Side-chain replacements in a nanobody against an SRPBCC family protein

A phenylalanine on a helix, surrounded by leucine, valine and alanine side chains, marks the site addressed on the target, an SRPBCC family protein from Actinomycetota. Acidic residues border this nonpolar patch. All structures and effects on binding described here are computed by prediction, not measured in a laboratory.

Target sequence: MADVRVSKHYELPAQKMWDRIGDPSKLSEWHPAIEKTEMLDDGKRRINTVVGGALVSETILEQADRHHTFRIDDSPLPVGNLVATIRVRDEGEDACSVEWEATFEPVGVPAHEAVDLNRGFFQAGLDAL

Starting nanobody (VHH, 113 residues): DVQLQASGGGSVQAGGSLRLSCVASQNIRYMVAVGWYRQVPGSQRERVALIFFAIIQYAGSVEGRFTISRDNAKNSIYLQMNNLKPEDSAVYYCRAYNRGSYWGQGTQVTVSS

The two are predicted to dock like this:
Amino acid sequence: MADVRVSKHYELPAQKMWDRIGDPSKLSEWHPAIEKTEMLDDGKRRINTVVGGALVSETILEQADRHHTFRIDDSPLPVGNLVATIRVRDEGEDACSVEWEATFEPVGVPAHEAVDLNRGFFQAGLDAL
Amino acid sequence: DVQLQASGGGSVQAGGSLRLSCVASQNIRYMVAVGWYRQVPGSQRERVALIFFAIIQYAGSVEGRFTISRDNAKNSIYLQMNNLKPEDSAVYYCRAYNRGSYWGQGTQVTVSS
């Protein structure tokens, strides 16, 4: 079992950040590596097309105020049983942070390589906000 | 099931350039990541450059000197190596990721001072 966590601070209110990233269907609107996001099964499942055409299939496990959790069901990533949470934390009137974390089993590669790939994916998303 | 064939290595004097090529037996468009690694005898393979989705990463020691690229139509991955240093001498391997990873055969790069 491996884990990854990234976070970044932003100079805007938490609610404005949550309006931008809180809807799972909008991942392709802000993450630079996601070309298209599709919701299935009344919003319980998500299919992401990554740049280049590969598909990542997910189940939305929880949607709450200021965080949501998903599991990857099918993916070309070298990971299994990946469960991730993205969360917005209130840091004052004009500030917030976003935290993205996951746990997973490395598949077919050493654990540190799977961790590095997932850290890079999360960091790239946060850097684009 | 993915076969990777790396080529383009050779001997060059410091300051010179080489371009490595890696041809895949399957469509690399759908690979999560493609990259180049290198190994000096007695050491573990180290990552040199990686394309992970749309994100490109380089080892600090080669940043600004090496450029990774991919040509999905030719199922090929390239590493342009400029301003080579003796420290860059190694066996270079291409790698592709899809649920696990696949390695190419190594190609030797030797940089003389």

Numbering is sequential along each chain and follows no antibody scheme. In the starting design, the binder's CDR2 places Phe52 and Phe53 against target Phe121 and Leu77. CDR1 lies along target Gly52 to Ala54, Pro76 and Leu77. In CDR3, Arg95 and Arg99 form salt bridges with target Glu113 and Asp74, respectively. Each trial makes replacements in the best binder so far, called the reference, and is compared with it.

Trial 1. In the Phe52Tyr and Ala54Val variant, the interaction with the target is predicted to be strengthened. In CDR2, Phe52 touches target Leu77, Leu117 and Phe121, whereas Tyr52 keeps only Leu117. Binder position 54 shifts from target Val51 to Pro32 and Ala33, and binder Ile55 gains target Gly120. The added nonpolar surface of valine may help, but neither replacement is tested alone. Both are carried forward.

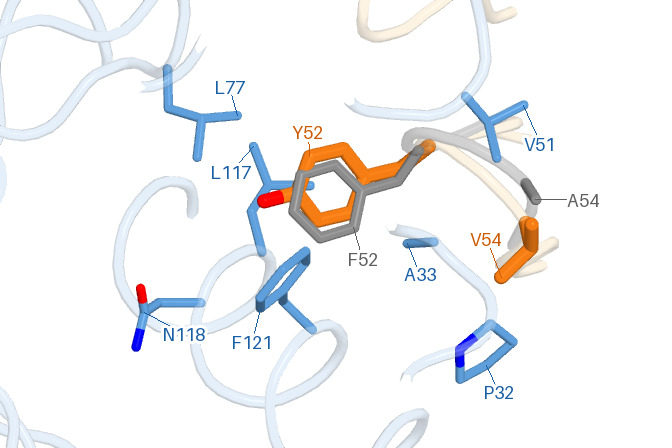
Phe52Tyr and Ala54Val, with old side chains gray, new ones orange and target residues, including Pro32, Ala33 and Leu117, blue. The close-ups each come from a single predicted structure, whose polar contacts are dashed; the text goes by what most predictions agree on, which may be fewer bonds.

Trial 2. The binder with Phe53Tyr and Arg99Tyr is predicted to underperform the reference by a wide margin. Binder Phe53 sits among target Ala33, Val50, Leu77 and Phe121, while binder Arg99 pairs with target Asp74 and makes a backbone hydrogen bond to Pro76. The variant cannot be placed reliably on the target. A hydroxyl in nonpolar surroundings, the loss of a salt bridge, or both could be responsible.

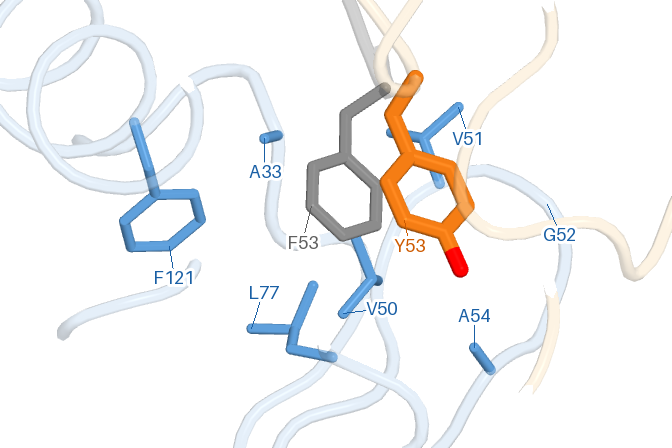
Phe53Tyr with target Ala33, Val50, Leu77 and Phe121.

Trial 3. Val54Met likely gives a much poorer binder than the reference, according to the prediction. Valine rests against target Pro32 and Ala33, and with methionine no dependable complex emerges. The longer side chain may lack room beside this target loop.

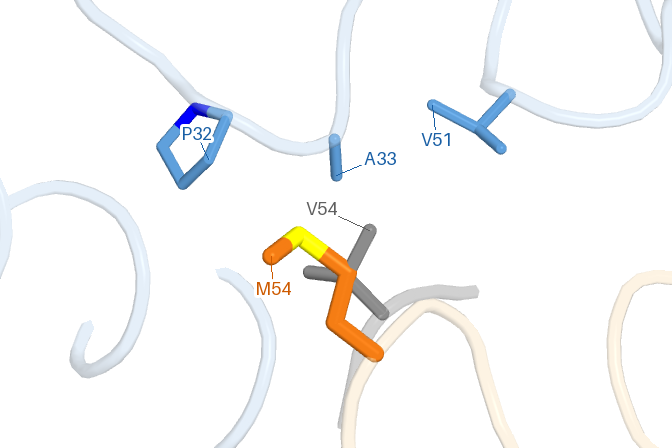
Val54Met with target Pro32, Ala33 and Val51.

Trial 4. In the Tyr97Trp and Asn98Tyr variant, the modelled interaction is greatly weakened. In CDR3, Tyr97 lies against target Leu77, Pro78 and Val109, and Asn98 only grazes target Pro76. The variant has no well-defined binding position. Enlarging adjacent residues may crowd or reshape the loop, although their effects cannot be separated.

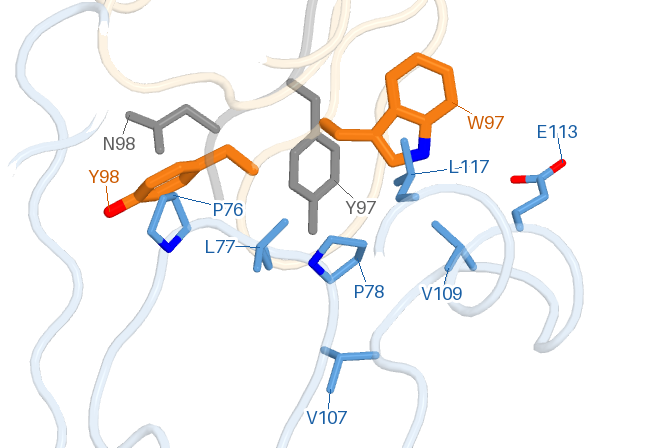
Tyr97Trp and Asn98Tyr with target Pro76, Leu77, Pro78 and Val109.

Trial 5. The binder with Arg95Tyr is expected to match the reference. This CDR3 position gives up its salt bridge to target Glu113 for a glancing contact with Val109, while the binder's framework Tyr37 comes to rest on Glu113. The salt bridge appears either dispensable or offset by the new contact. The reference keeps Arg95.

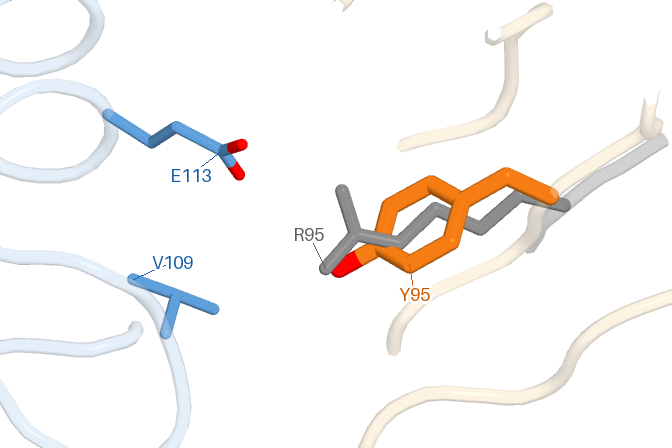
Arg95Tyr with target Val109 and Glu113.

Trial 6. Asn98Val yields a far poorer predicted binder than the reference. Asparagine makes only marginal contact with target Pro76, yet the valine variant finds no convincing fit. The contacts do not explain this; an effect on the shape of CDR3 is one possibility.

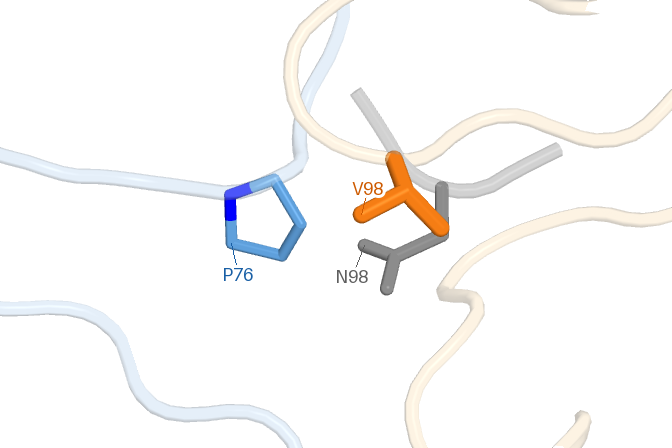
Asn98Val with target Pro76.

Trial 7. In the Arg29Leu variant, the computed interaction is sharply weakened. Arg29 in CDR1 merely brushes target Gly52, but with leucine the binder's placement becomes uncertain. So slight a contact hardly accounts for the loss, and the position may instead prefer a long, charged side chain that is comfortable in water.

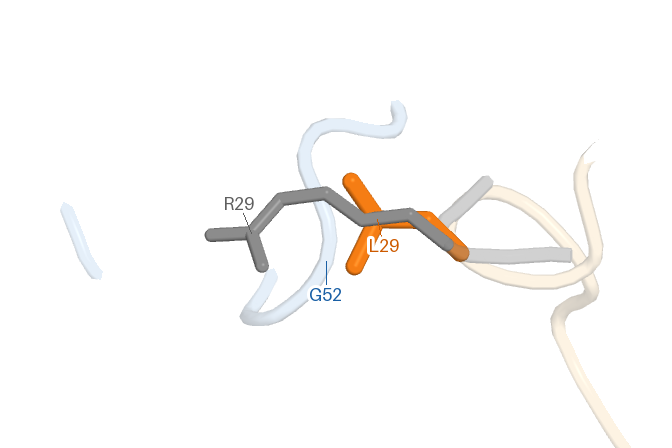
Arg29Leu with target Gly52.

Trial 8. The binder with Phe53Ile is predicted to outbind the reference by a large margin. Isoleucine keeps target Ala33, Val50 and Phe121 and exchanges Leu77 for Val51. Nearby in CDR2, Tyr52 gains target Pro78 and Phe121, Ile55 also reaches Phe121, and Val54 loses target Pro32. A smaller, branched and still fully nonpolar side chain plausibly lets the loop settle more closely into the patch. This variant becomes the reference.

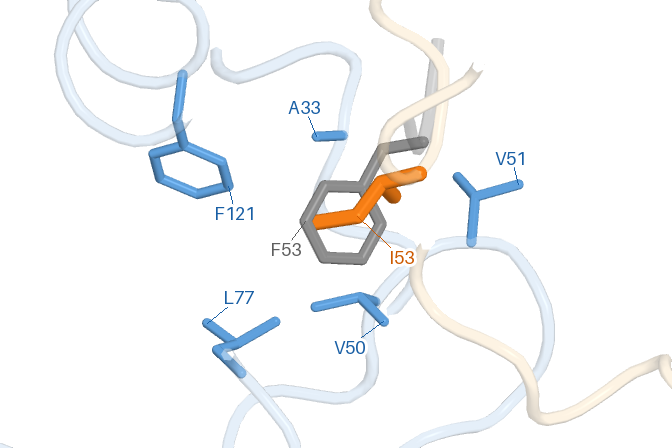
Phe53Ile with target Ala33, Val50, Val51, Leu77 and Phe121.

Trial 9. Val32Lys is expected to make a much poorer binder than the reference. Val32 in CDR1 covers target Pro76 and Leu77, and the lysine variant has no reliable bound arrangement. A long, charged side chain probably suits these nonpolar residues badly, since neither can compensate for burying a charge.

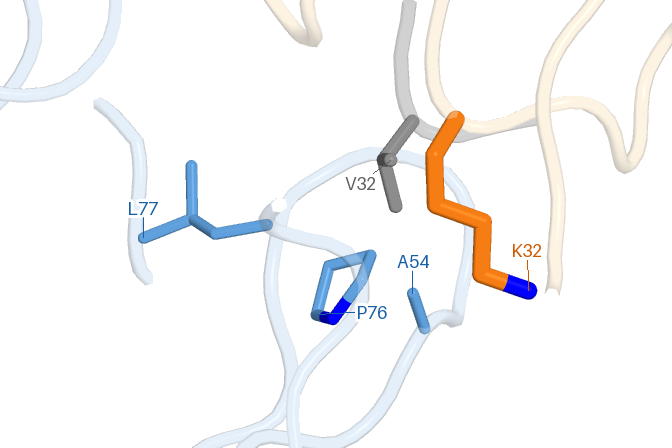
Val32Lys with target Ala54, Pro76 and Leu77.

Trial 10. In the Gln57Met variant, the predicted interaction is strengthened. Glutamine at this CDR2 position hydrogen-bonds to the backbone of target Asp116, whereas methionine lies across Asp116 and Leu117. The binder's framework Arg47 gains a salt bridge to target Glu113, and binder Tyr52 loses target Phe121. Nonpolar coverage of the helix, perhaps with the new salt bridge, seems to outweigh the lost contacts. Met57 is carried forward.

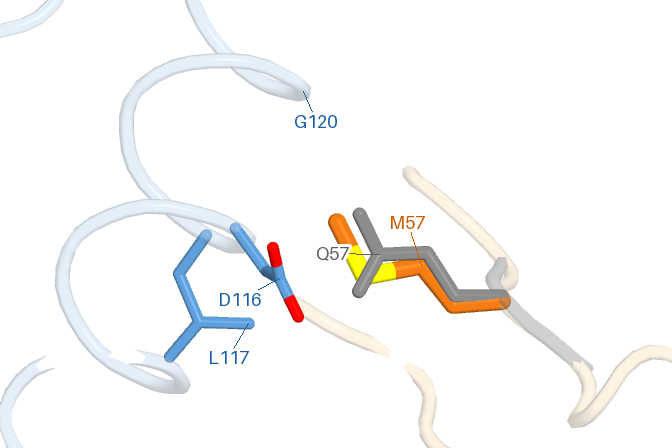
Gln57Met with target Asp116, Leu117 and Gly120.

Trial 11. The binder with Tyr30Phe matches the reference in predicted binding. Either ring at this CDR1 position rests on target Gly53, which suggests that the hydroxyl contributes little. Tyr30 stays.

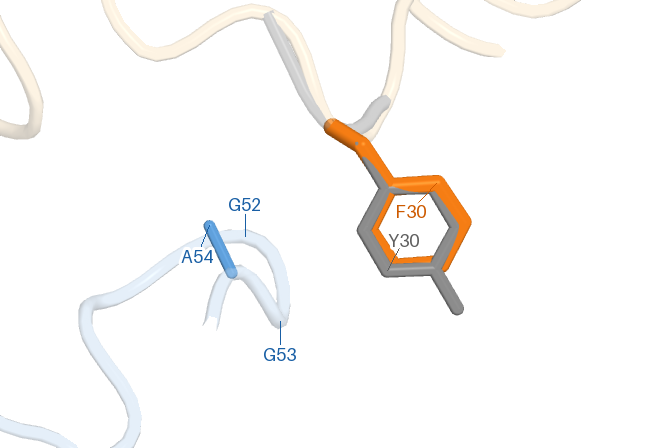
Tyr30Phe with target Gly52, Gly53 and Ala54.

Trial 12. Ile55Val leaves the binder likely on par with the reference, as modelled. Isoleucine in CDR2 spans target Gly120 and Ala124. The shorter valine keeps only Gly120, while binder Val54 regains target Pro32. The exchange appears about even, and Ile55 is retained.

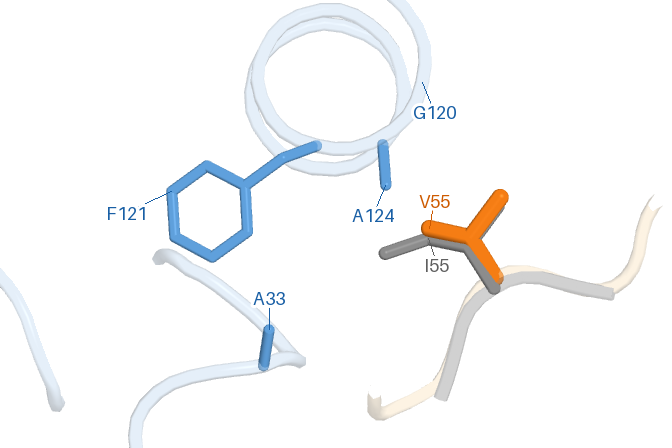
Ile55Val with target Ala33, Gly120, Phe121 and Ala124.

Trial 13. In the Tyr97Met variant, the computed interaction is preserved. Tyrosine contacts target Leu77, Pro78 and Val109 and hydrogen-bonds to the backbone of Val107, whereas methionine only skims Val109 and Glu113. The contacts do not explain this tolerance, and the ring may matter less than its position suggests. The reference is unchanged.

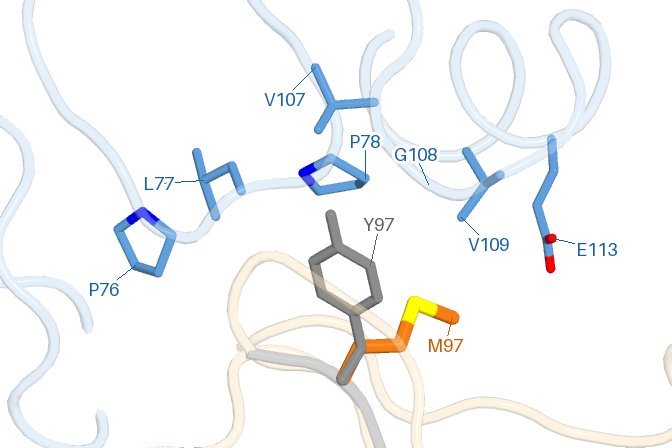
Tyr97Met with target Leu77, Pro78, Val107, Val109 and Glu113.

Trial 14. The binder with Arg29Lys is predicted to match the reference. Both side chains lie against target Gly52. Set beside the leucine result, this suggests a preference for length or positive charge rather than for arginine specifically. Arg29 is kept.

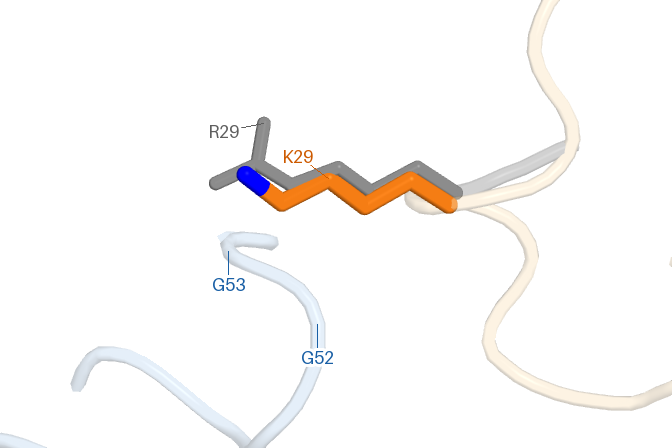
Arg29Lys with target Gly52 and Gly53.

Trial 15. Asn98Leu gives a binder expected to be on par with the reference. Leucine turns a faint touch on target Pro76 into a fuller contact without evident benefit, so Asn98 remains. Nonpolar character alone therefore seems not to explain the valine result. Valine's branching next to the backbone might, although that trial uses an earlier reference.

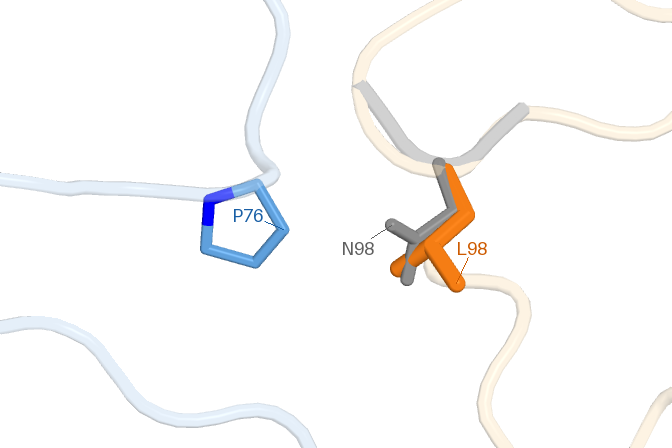
Asn98Leu with target Pro76.

Trial 16. In the Met57Tyr variant, the modelled interaction is preserved. Tyrosine retains target Asp116 and Leu117, adds Gly120 and hydrogen-bonds to the Leu117 backbone. Covering this part of the helix, as both side chains do, appears to matter more than the added contacts. Met57 stays in the reference.

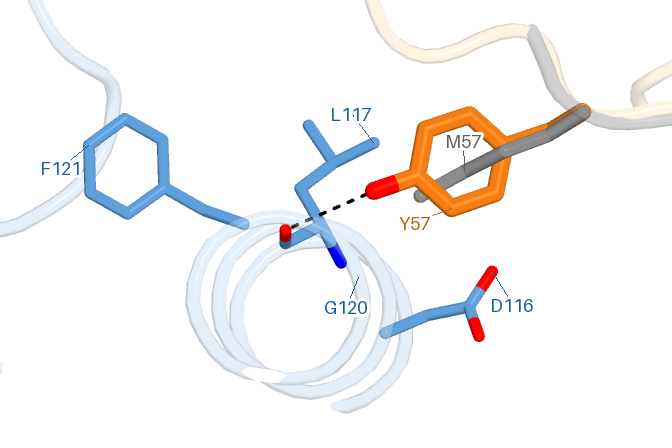
Met57Tyr with target Asp116, Leu117, Gly120 and Phe121.

Trial 17. The binder with Tyr30Gln and Val54Trp is predicted to fall far short of the reference. Binder position 30 loses target Gly53 and finds no lasting partner. Whereas Val54 touches target Ala33 and Val51, tryptophan reaches Ala33, Val50, Leu77, Leu117, Gly120 and Phe121 and hydrogen-bonds to the Leu117 backbone. Binder Ile53 loses target Ala33 and Phe121, and at target Glu113, binder Leu50 and Tyr52 take over from the Arg47 salt bridge. Tryptophan seems to displace Ile53 and shift the interface, though the loss of the Tyr30 ring may also contribute.

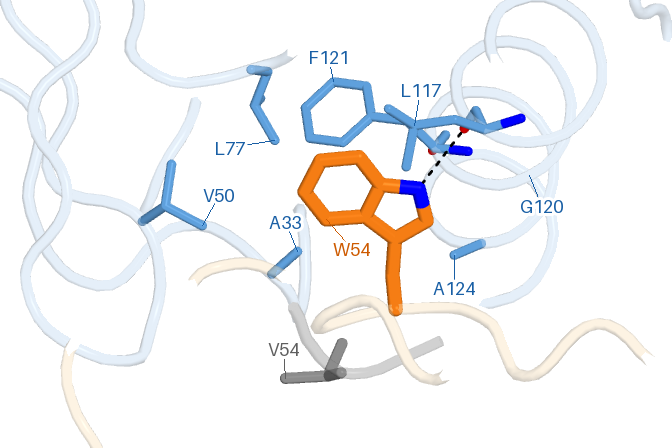
Val54Trp with target Ala33, Val50, Leu77, Leu117 and Phe121.

Trial 18. Val54Gly leaves predicted binding about level with the reference. Valine's contacts with target Ala33 and Val51 shrink to a light touch on Val51. Binder Ile55 moves from target Gly120 to Ala33, perhaps compensating, and binder Ile53 loses target Val51. Position 54 thus appears to tolerate losing its side chain better than gaining bulk. Val54 is retained.

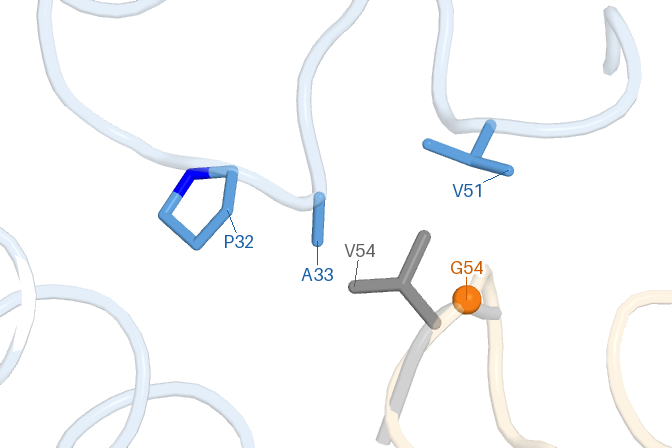
Val54Gly with target Pro32, Ala33 and Val51.

The best design overall is that of trial 10, carrying Phe52Tyr, Phe53Ile, Ala54Val and Gln57Met, all in CDR2. It is predicted to bind far better than the starting design, and its interface is modelled with confidence.

Final sequence: DVQLQASGGGSVQAGGSLRLSCVASQNIRYMVAVGWYRQVPGSQRERVALIYIVIIMYAGSVEGRFTISRDNAKNSIYLQMNNLKPEDSAVYYCRAYNRGSYWGQGTQVTVSS

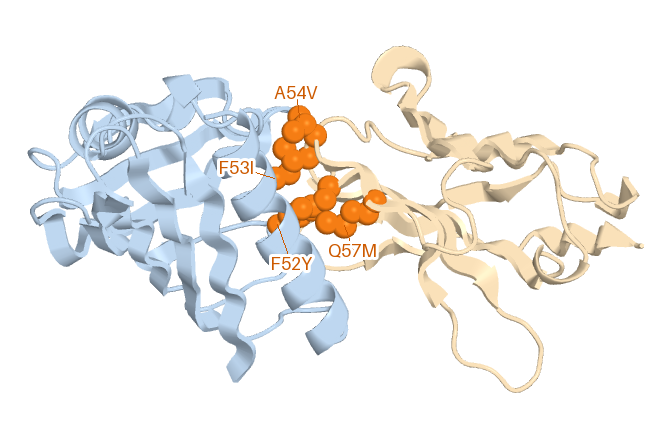
The whole final complex, with the target pale blue, the binder pale orange and side chains that differ from the start as orange spheres.

The predictions favor a binder whose CDR2 fits closely over the nonpolar patch around target Phe121. Isoleucine at binder position 53 gives the clearest gain, against target Ala33, Val50, Val51 and Phe121. Position 54 is best kept small, as valine or glycine, and position 55 accepts isoleucine or valine. Methionine or tyrosine at 57 covers target Asp116 and Leu117. Binder Tyr52 lies on target Leu77, Pro78 and Leu117, although its own benefit is not isolated.

Around this core, the favored binder has nonpolar Val32, arginine or lysine at 29, tyrosine or phenylalanine at 30, and asparagine or leucine at 98. Its Arg47, Arg95 and Arg99 meet the target's acidic border of Glu113, Asp116 and Asp74, though Arg95, like binder Tyr97, can be replaced without predicted loss. The predictions argue against bulk at binder position 54, lysine at 32, leucine at 29 and valine at 98. They also disfavor Phe53Tyr with Arg99Tyr, and Tyr97Trp with Asn98Tyr, each tested only as a pair. On this target, a side chain that fits appears to count for more than one that simply adds contacts.